A proline set in a helix, with a glutamate next to it and aliphatic side chains close by, marks the site on bacterial dihydrofolate reductase where this nanobody is modelled. All the structures and binding effects that follow are computed, and only experiments could confirm them.

The target sequence is: MSEEREEVVLVAAAAENGTIGREGGLPWHLPSDLAHFKRLTKGHPMLMGRKTWESIGKRPLPKRPTVVVTRDASYEVPAGVGRAGGVPEAIALARGMGVGPVFVAGGEGIYRAALPLATRVELTRVHAEVEGDARFPLEALAEGWERVSCERHEPDERHAYAYSFERYTPRR

The starting nanobody is: EVQLVESGGGQVETGGSLRLSCQASGSVFSIVLLAWFRQRPGKEREFVATILVEDSRTTYGSSVKGRFTISRDNAKSTVYLQMNSLKPEDTAVYYCYALGPGRSSWGQGTQVTVSS

Predicted starting complex, target first:
């Protein structure tokens, strides 16, 4: 119980080649992954980079207190939304906004900065090679992290790609 | 692991000052950020201030900015909170917090009481 309350969790969906998409959107449509994301994050604080924040419309997701990470000290955020100059600060701010795990929702630079501080990674692996302009650091994940669960789903009428929900913890 | 021990709490009149200390021990070289939080009576724990170990950049909560100063002694793994112009609403248990790779740690807390 106390371990979960202190967690820092990266939550991401990435193609086999690491693509996480562009700030304007995802290069795939996976309704089950959206539902998975909501189940993991609802009720808990989040942090994200400015570009990710802008891509979701500059409003917190329901029941997810939010910290925006940007070095621009003058960047305006709505009342109740935190702003931090870096990932360590954002984790601390988010810890004061709610109980339980702090979730990290990208983008690429935020994932890279957060991974050394994280306690868990919830990765949806999209089983395809997809072109994009931003990547999840899969190489760092493979080097320092152990996959502890994997739940594969095949394509269906609503999902053009196979995908897996993968959970990672730091390798000891 | 990192262990944190706060000290310096106590009772003070409105307008007074206190200085809190937090001594970190154990795996202190892994700490990337130190912070103070507080929990006021009947309220949720709230953010007060942070200091980055690498470059000493600081961040403050809006209710304390300009009155409180976080600092650290680089040689002693000690973080301080200088609290000036104290108000009754600053009455709380103050907690030290340390963030490092793959984990974080909390102190046991120290009581600050600001009397009218």
């Amino acid at each position: 119980m106390s371990e979960e309350r202190e967690e820092v969790v990266l939550v991401a969906a990435a193609a086999e080649n690491g693509t996480i998409g562009r700030e304007g959107g995802l290069p795939w449509h996976l309704p089950s992954d959206l539902a998975h994301f909501k189940r993991l994050t609802k009720g808990h604080p989040m942090l994200m980079g400015r570009k990710t924040w802008e891509s979701i419309g500059k409003r917190p997701l329901p029941k997810r207190p939010t910290v925006v990470v940007t070095r621009d000290a003058s960047y305006e955020v709505p009342a109740g939304v935190g702003r931090a100059g870096g990932v360590p600060e954002a984790i601390a701010l988010a810890r004061g906004m709610g109980v339980g795990p702090v979730f990290v929702a990208g983008g690429e630079g935020i994932y890279r900065a957060a991974l050394p501080l994280a306690t868990r990674v919830e990765l949806t692996r999209v089983h395809a090679e997809v072109e994009g302009d931003a990547r999840f650091p899969l190489e760092a994940l493979a080097e320092g992290w152990e996959r502890v669960s994997c739940e594969r789903h095949e394509p269906d009428e609503r999902h053009a790609y196979a995908y897996s929900f993968e959970r990672y913890t730091p390798r000891r | 692991e990192v262990q944190l021990v706060e000290s310096g709490g106590g009772q003070v009149e409105t307008g007074g000052s206190l200085r809190l200390s937090c001594q970190a021990s154990g795996s202190v070289f892994s700490i990337v950020l130190l912070a103070w939080f507080r929990q006021r009576p009947g309220k949720e724990r709230e953010f007060v201030a942070t200091i980055l170990v690498e470059d000493s950049r600081t961040t403050y909560g809006s209710s304390v900015k300009g009155r409180f100063t976080i600092s650290r002694d680089n040689a002693k793994s000690t973080v301080y909170l200088q609290m000036n112009s104290l108000k009754p609403e600053d009455t709380a248990v103050y907690y030290c917090y340390a963030l490092g790779p793959g984990r974080s740690s909390w102190g046991q807390g120290t009581q600050v009481t600001v009397s009218s």

Numbering runs sequentially along each chain, with no antibody scheme, and residues belong to the nanobody unless marked as the target's. At the start, L33, L52 and L99 surround that proline, target P88, while framework residues F37 and F47 lie further along the helix. R57 forms a salt bridge with target E89, and W106 hydrogen-bonds to target E6. Each design is made from, and compared with, the best so far, called the baseline.

L33H changes a leucine resting on target P88, E89 and A92, and G102W replaces a CDR3 glycine whose backbone hydrogen-bonds to that of target L117. In predicted binding, is this an improvement or a regression? A large regression. No reliable pose emerges. A polar ring may suit the helix poorly, or tryptophan may crowd the loop, but the two effects cannot be separated.

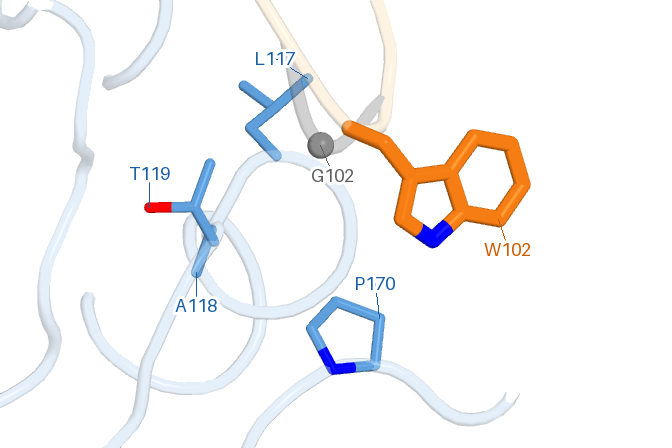
G102W is overlaid on the earlier pose near target L117 and P170, with the old residue gray, the new one orange and the target blue. These views use one predicted model apiece and draw its polar contacts as dashes; the description keeps to bonds found in a majority of the models.

V32T alters a CDR1 valine lying against target L117, and G102E puts an acid at the glycine bonded to that same leucine. Should we expect a boost in binding? No, expect a steep decline. The nanobody cannot be placed with confidence, perhaps because both substitutions bring polar groups near a hydrophobic side chain.

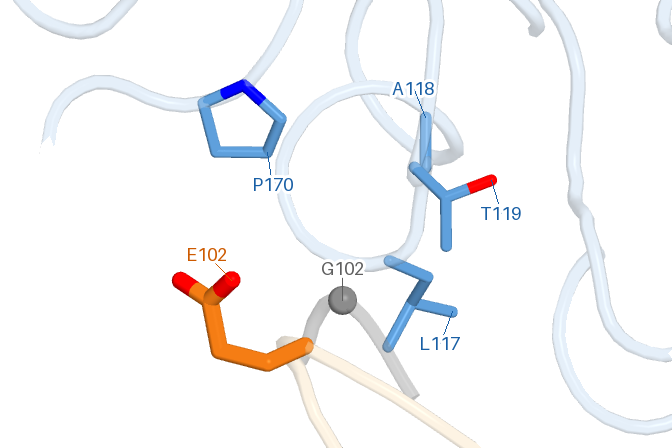
G102E is overlaid on the earlier pose beside target L117, A118, T119 and P170.

T59, in CDR2, only grazes target E89 and L93. How would you characterise the predicted outcome of T59I? Greatly impaired binding. The isoleucine does settle against target E89, but hydrocarbon beside a carboxylate may be a poor exchange for threonine's hydroxyl.

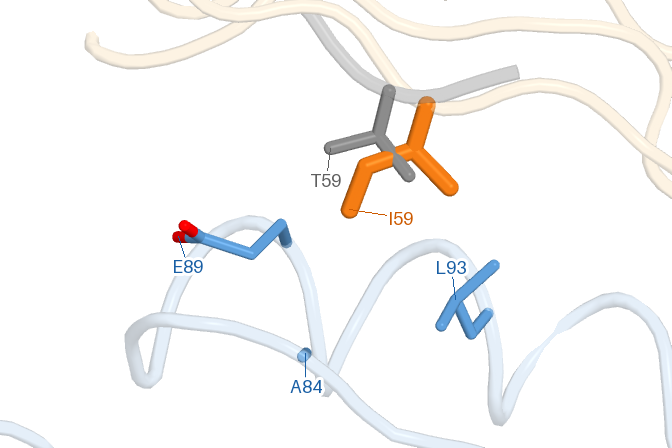
T59I is shown with target A84, E89 and L93.

V32L enlarges the valine on target L117, L33Y puts a ring where leucine meets target P88, E89 and A92, and T50S trims a CDR2 residue that brushes target E89 and A92. Does predicted binding improve or regress? It regresses sharply. The model finds no dependable pose. Tyrosine may be too bulky against the helix, though either companion could share the blame.

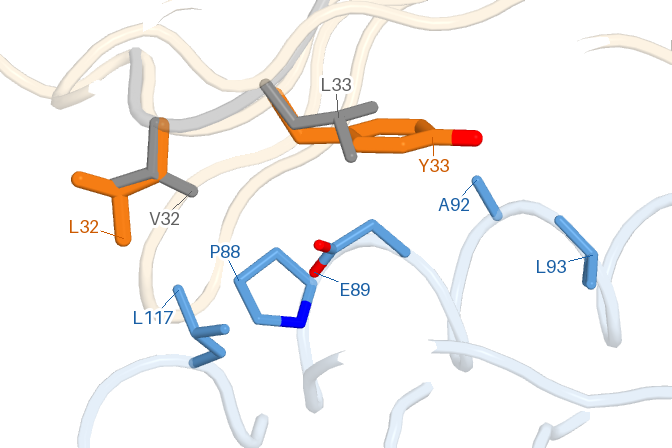
L33Y and V32L are overlaid on the earlier pose near target P88, E89, A92 and L117.

L33I and L99I reshape two leucines that meet target P88, with L99 in CDR3 also touching target I91. Is stronger binding likely? No, a large drop is predicted, and the pose becomes uncertain. Isoleucine is just as greasy but branches nearer the backbone, which suggests that shape matters at one or both positions.

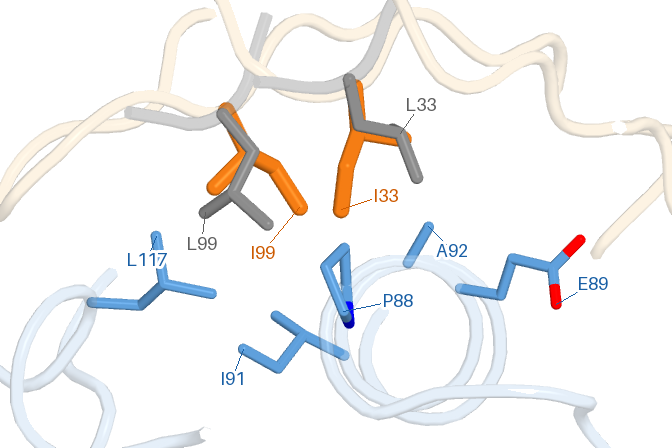
L33I and L99I appear with target P88, E89, I91 and A92.

T59P puts proline at the threonine that skims target E89 and L93. What binding outcome would you predict? Severely impaired binding, with no trustworthy pose. Proline removes a backbone NH and restricts the chain, so it may distort this end of CDR2. Like isoleucine, it also gives up the hydroxyl.

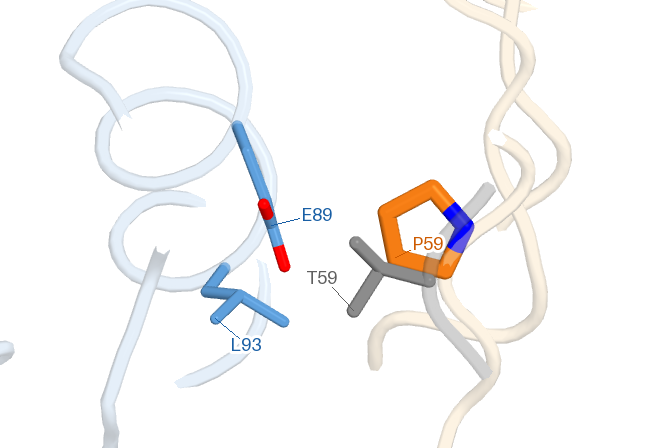
T59P is drawn beside target E89 and L93.

T50I enlarges a residue in faint contact with target E89 and A92. Is it a predicted gain or loss against the baseline? A loss, though milder than the earlier ones. Isoleucine now presses on target A92, but that contact may not repay the removal of a polar group near the glutamate.

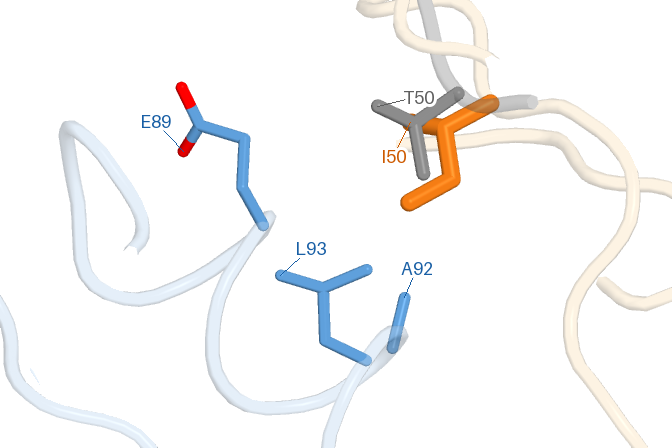
T50I is shown with target E89, A92 and L93.

Y97T shrinks a tyrosine at the base of CDR3 that hardly reaches target I91 and R95. Should this be expected to help binding? No, expect a marked decline, and no convincing pose. Such light contacts do not explain the result; the ring may instead support the nanobody's own binding surface.

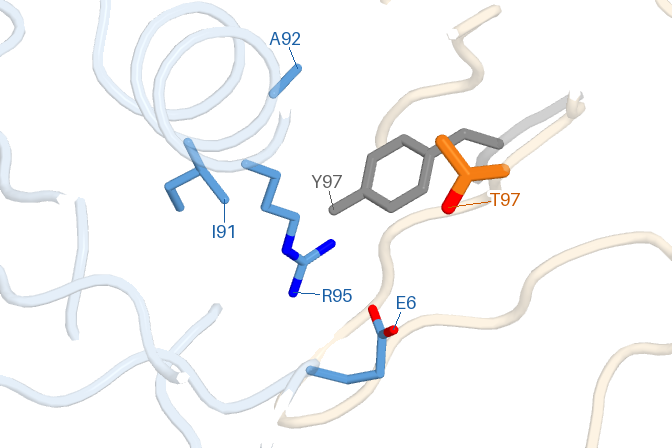
Y97T appears with target E6, I91, A92 and R95.

G100A, G102R and S104N all fall in CDR3, where G100 grazes target L117, G102 bonds to that leucine's backbone, and S104 hydrogen-bonds to target E6. How would you describe the predicted outcome? Improved binding, and this design becomes the baseline. A100 still only grazes target L117, while R102 keeps the backbone bond and lies against target P170. N104 hydrogen-bonds to target R95 and to the backbone of target E6. The wider grip plausibly helps, although no single substitution can take the credit.

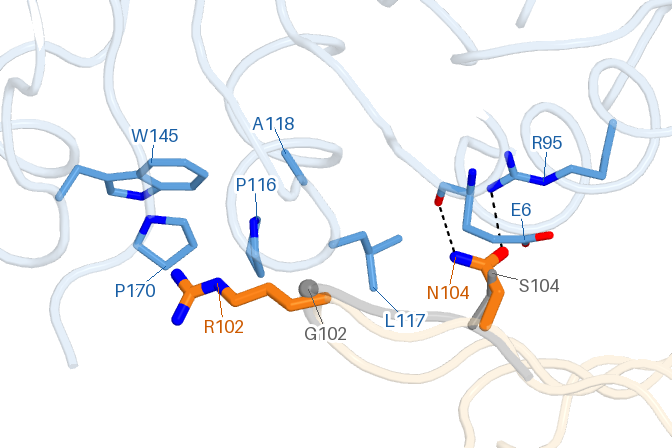
G102R and S104N are shown with target E6, R95, L117 and P170.

R102V shortens the arginine that touches target P170 and bonds to the backbone of target L117. Is modelled binding better or worse? Much worse. Valine still reaches target P170, but its backbone bond moves to target P116, and framework R45 ends up near the like charge of target R5. A branched residue may seat the loop differently, with effects elsewhere in the interface.

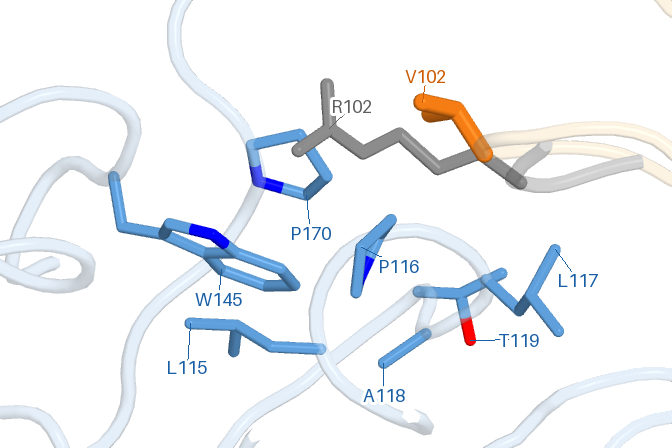
R102V is drawn among target P116, L117, W145 and P170.

S30G changes a CDR1 serine with no lasting target contact, and R102G restores glycine where arginine meets target L117 and P170. Should we anticipate tighter binding? No, a steep fall is predicted. G30 makes no steady contact either, and G102 merely skims target P116 through T119, although P101 now leans on target L117. Losing the arginine's hold is the likelier cause, but a more flexible CDR1 could contribute.

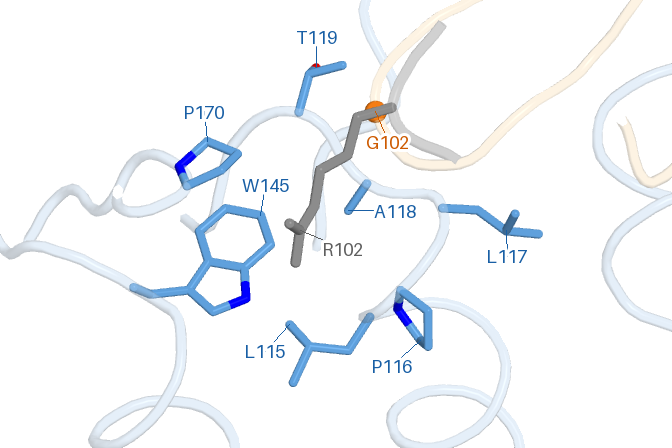
R102G is shown with target P116, L117, A118, T119 and P170.

V32I enlarges a valine now only brushing target P88 and L117, while L99A cuts back the leucine on target P88 and I91. What is the expected effect on binding? It is badly impaired, and the model settles on no clear pose. Alanine probably leaves a gap over the hydrophobic patch, though its effect is not isolated.

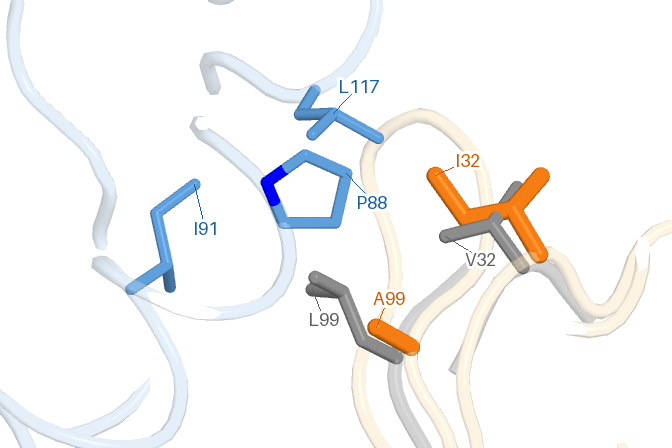
V32I and L99A appear beside target P88, I91 and L117.

N104Y replaces the asparagine that hydrogen-bonds to target R95 and the backbone of target E6. Is this a predicted improvement or a regression? An improvement, and it is carried forward. Tyrosine gives up the bond to target R95 but keeps the other and lies against target E6. R45 gains a salt bridge to that glutamate, and F47 reaches target A92. The broad ring seems to favor a closer fit around the target's N-terminal loop.

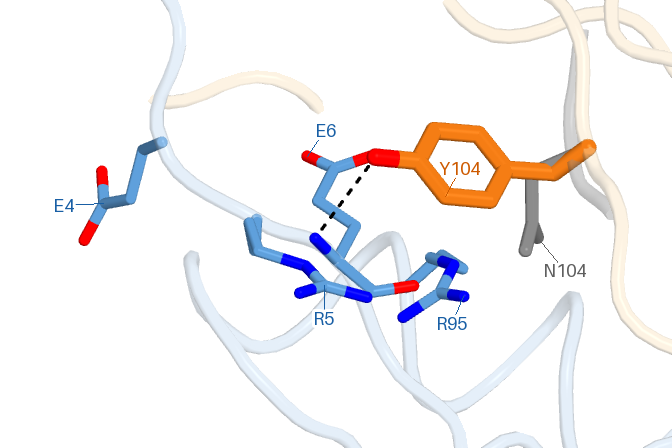
N104Y is shown with target E4, R5, E6 and R95.

L33K puts a charge where leucine covers target P88, E89 and A92, A100M lengthens an alanine just touching target L117, and R102W replaces the arginine on target P170. Would you expect a boost? No, expect far weaker binding. With no credible pose to inspect, the cost of burying lysine is only one candidate, and the added bulk in CDR3 is another.

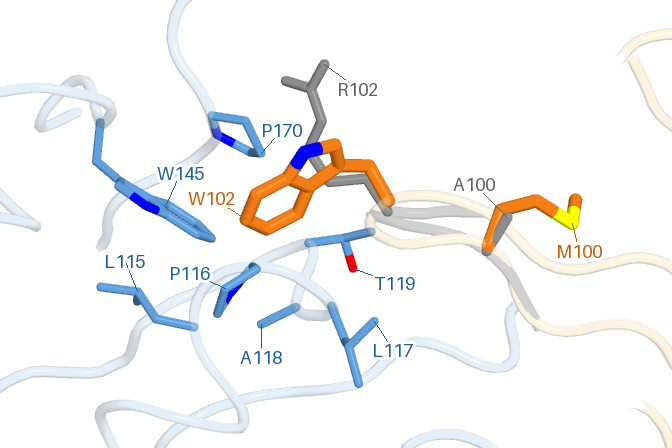
R102W and A100M are overlaid on the earlier pose near target L117, W145 and P170.

L52G removes a CDR2 side chain lying on target P88 and E89. It comes with T59D, at the fringe of target E89 and L93, and A100E, at the fringe of target L117. How does binding fare in the prediction? It is heavily impaired, and the pose is unresolved. Lost packing and repulsion between D59 and target E89 are both plausible causes.

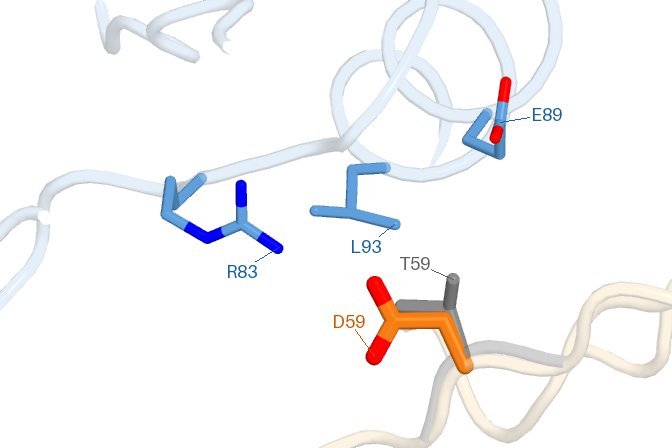
T59D is overlaid on the earlier pose beside target R83, E89 and L93.

L99F enlarges the leucine on target P88 and I91, and A100R replaces the alanine grazing target L117. Does computed binding advance or fall back? It falls far back. The pose shifts, so that F99 touches target E6, I91 and L117, and R100 forms a salt bridge with target E3. V32, Y97 and P101 also gain contacts, but F37 leaves target A92 and R95, and R45 loses its bridge to target E6. The new contacts apparently cannot replace the framework's hold.

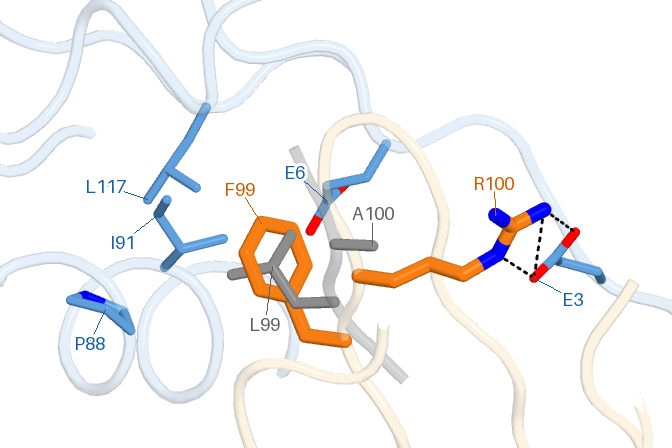
L99F and A100R appear with target E3, E6, P88, I91 and L117.

L34V alters a CDR1 residue with no steady target contact, and A100L extends the alanine at the edge of target L117. Should we expect binding to strengthen? Yes, a gain is predicted, and both substitutions join the baseline. V34 makes no steady contact, and L100 still only skims target L117. Elsewhere V32 closes on target P88, L33 releases target E89, and R57 nears the like charge of target R71. These mixed changes do not explain the gain, which may come from packing within the nanobody.

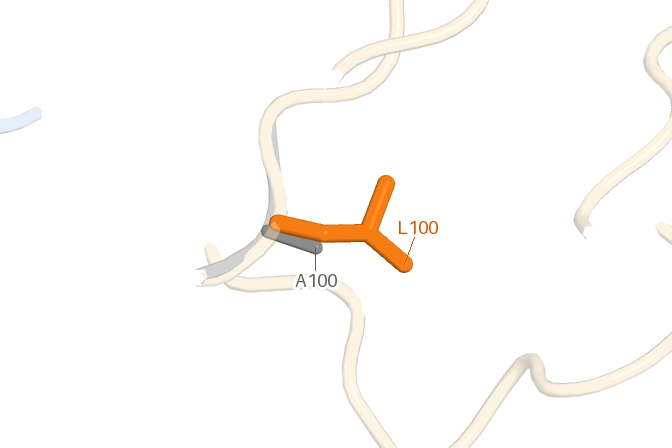
A100L is shown with no target residue near enough to draw.

R102L replaces the arginine on target L117 and P170, and Y104I replaces the tyrosine on target E6. How would you characterise the expected outcome? Strongly impaired binding. L102 still touches target P170 and I104 still touches target E6, but both positions lose their hydrogen bonds to the target's backbone. Packing alone seems insufficient, even with R57 no longer close to target R71.

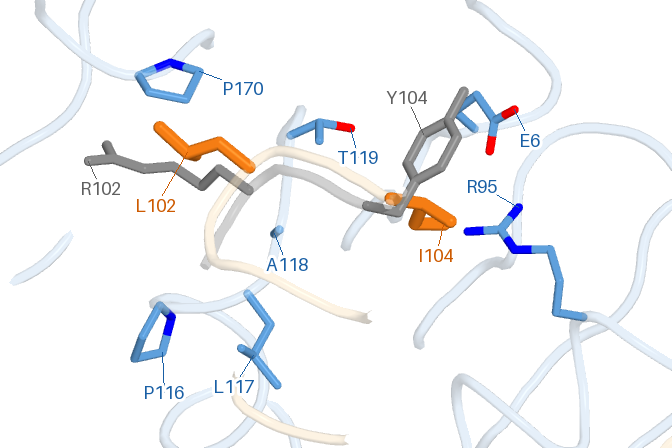
R102L and Y104I are drawn with target E6, R95, L117 and P170.

The best design overall carries L34V, G100L, G102R and S104Y relative to the start. It is predicted to bind far better than the starting nanobody, and its interface is modelled with confidence.

Its sequence is: EVQLVESGGGQVETGGSLRLSCQASGSVFSIVLVAWFRQRPGKEREFVATILVEDSRTTYGSSVKGRFTISRDNAKSTVYLQMNSLKPEDTAVYYCYALLPRRYSWGQGTQVTVSS

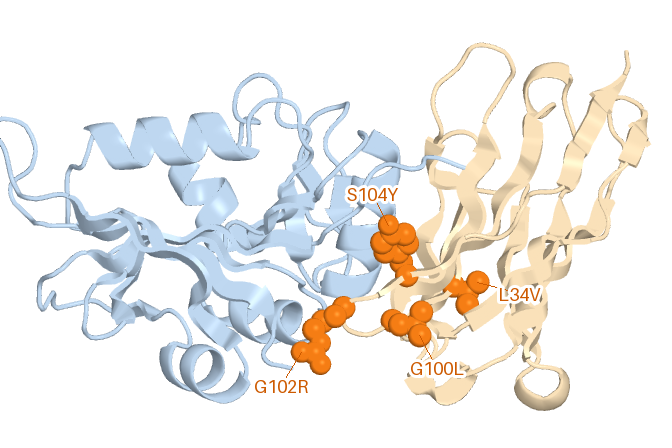
The whole final complex shows the target in pale blue and the nanobody in pale orange, with side chains that differ from the start as orange spheres.

The predictions favor a binder that covers the target helix from P88 to G96 with closely fitting hydrophobic side chains: leucines at 33 and 99, and phenylalanines at 37 and 47. Around target E89 they favor keeping L52, the R57 salt bridge and small polar threonines at 50 and 59. Y97 is worth retaining despite its light contact.

Beyond the helix, they favor arginine at 102, lying on target P170 with its backbone bonded to target L117, and tyrosine at 104, which joins R45 and W106 around target E6. Position 100 accommodates alanine or leucine.

The predictions argue against isoleucine at 50 or 59, proline at 59, threonine at 97 and valine at 102. They also caution against replacing L33 or L99, or placing a charge at 100, although those substitutions appear only alongside others. An added contact is not favored when it comes at the cost of the framework's seat on the helix.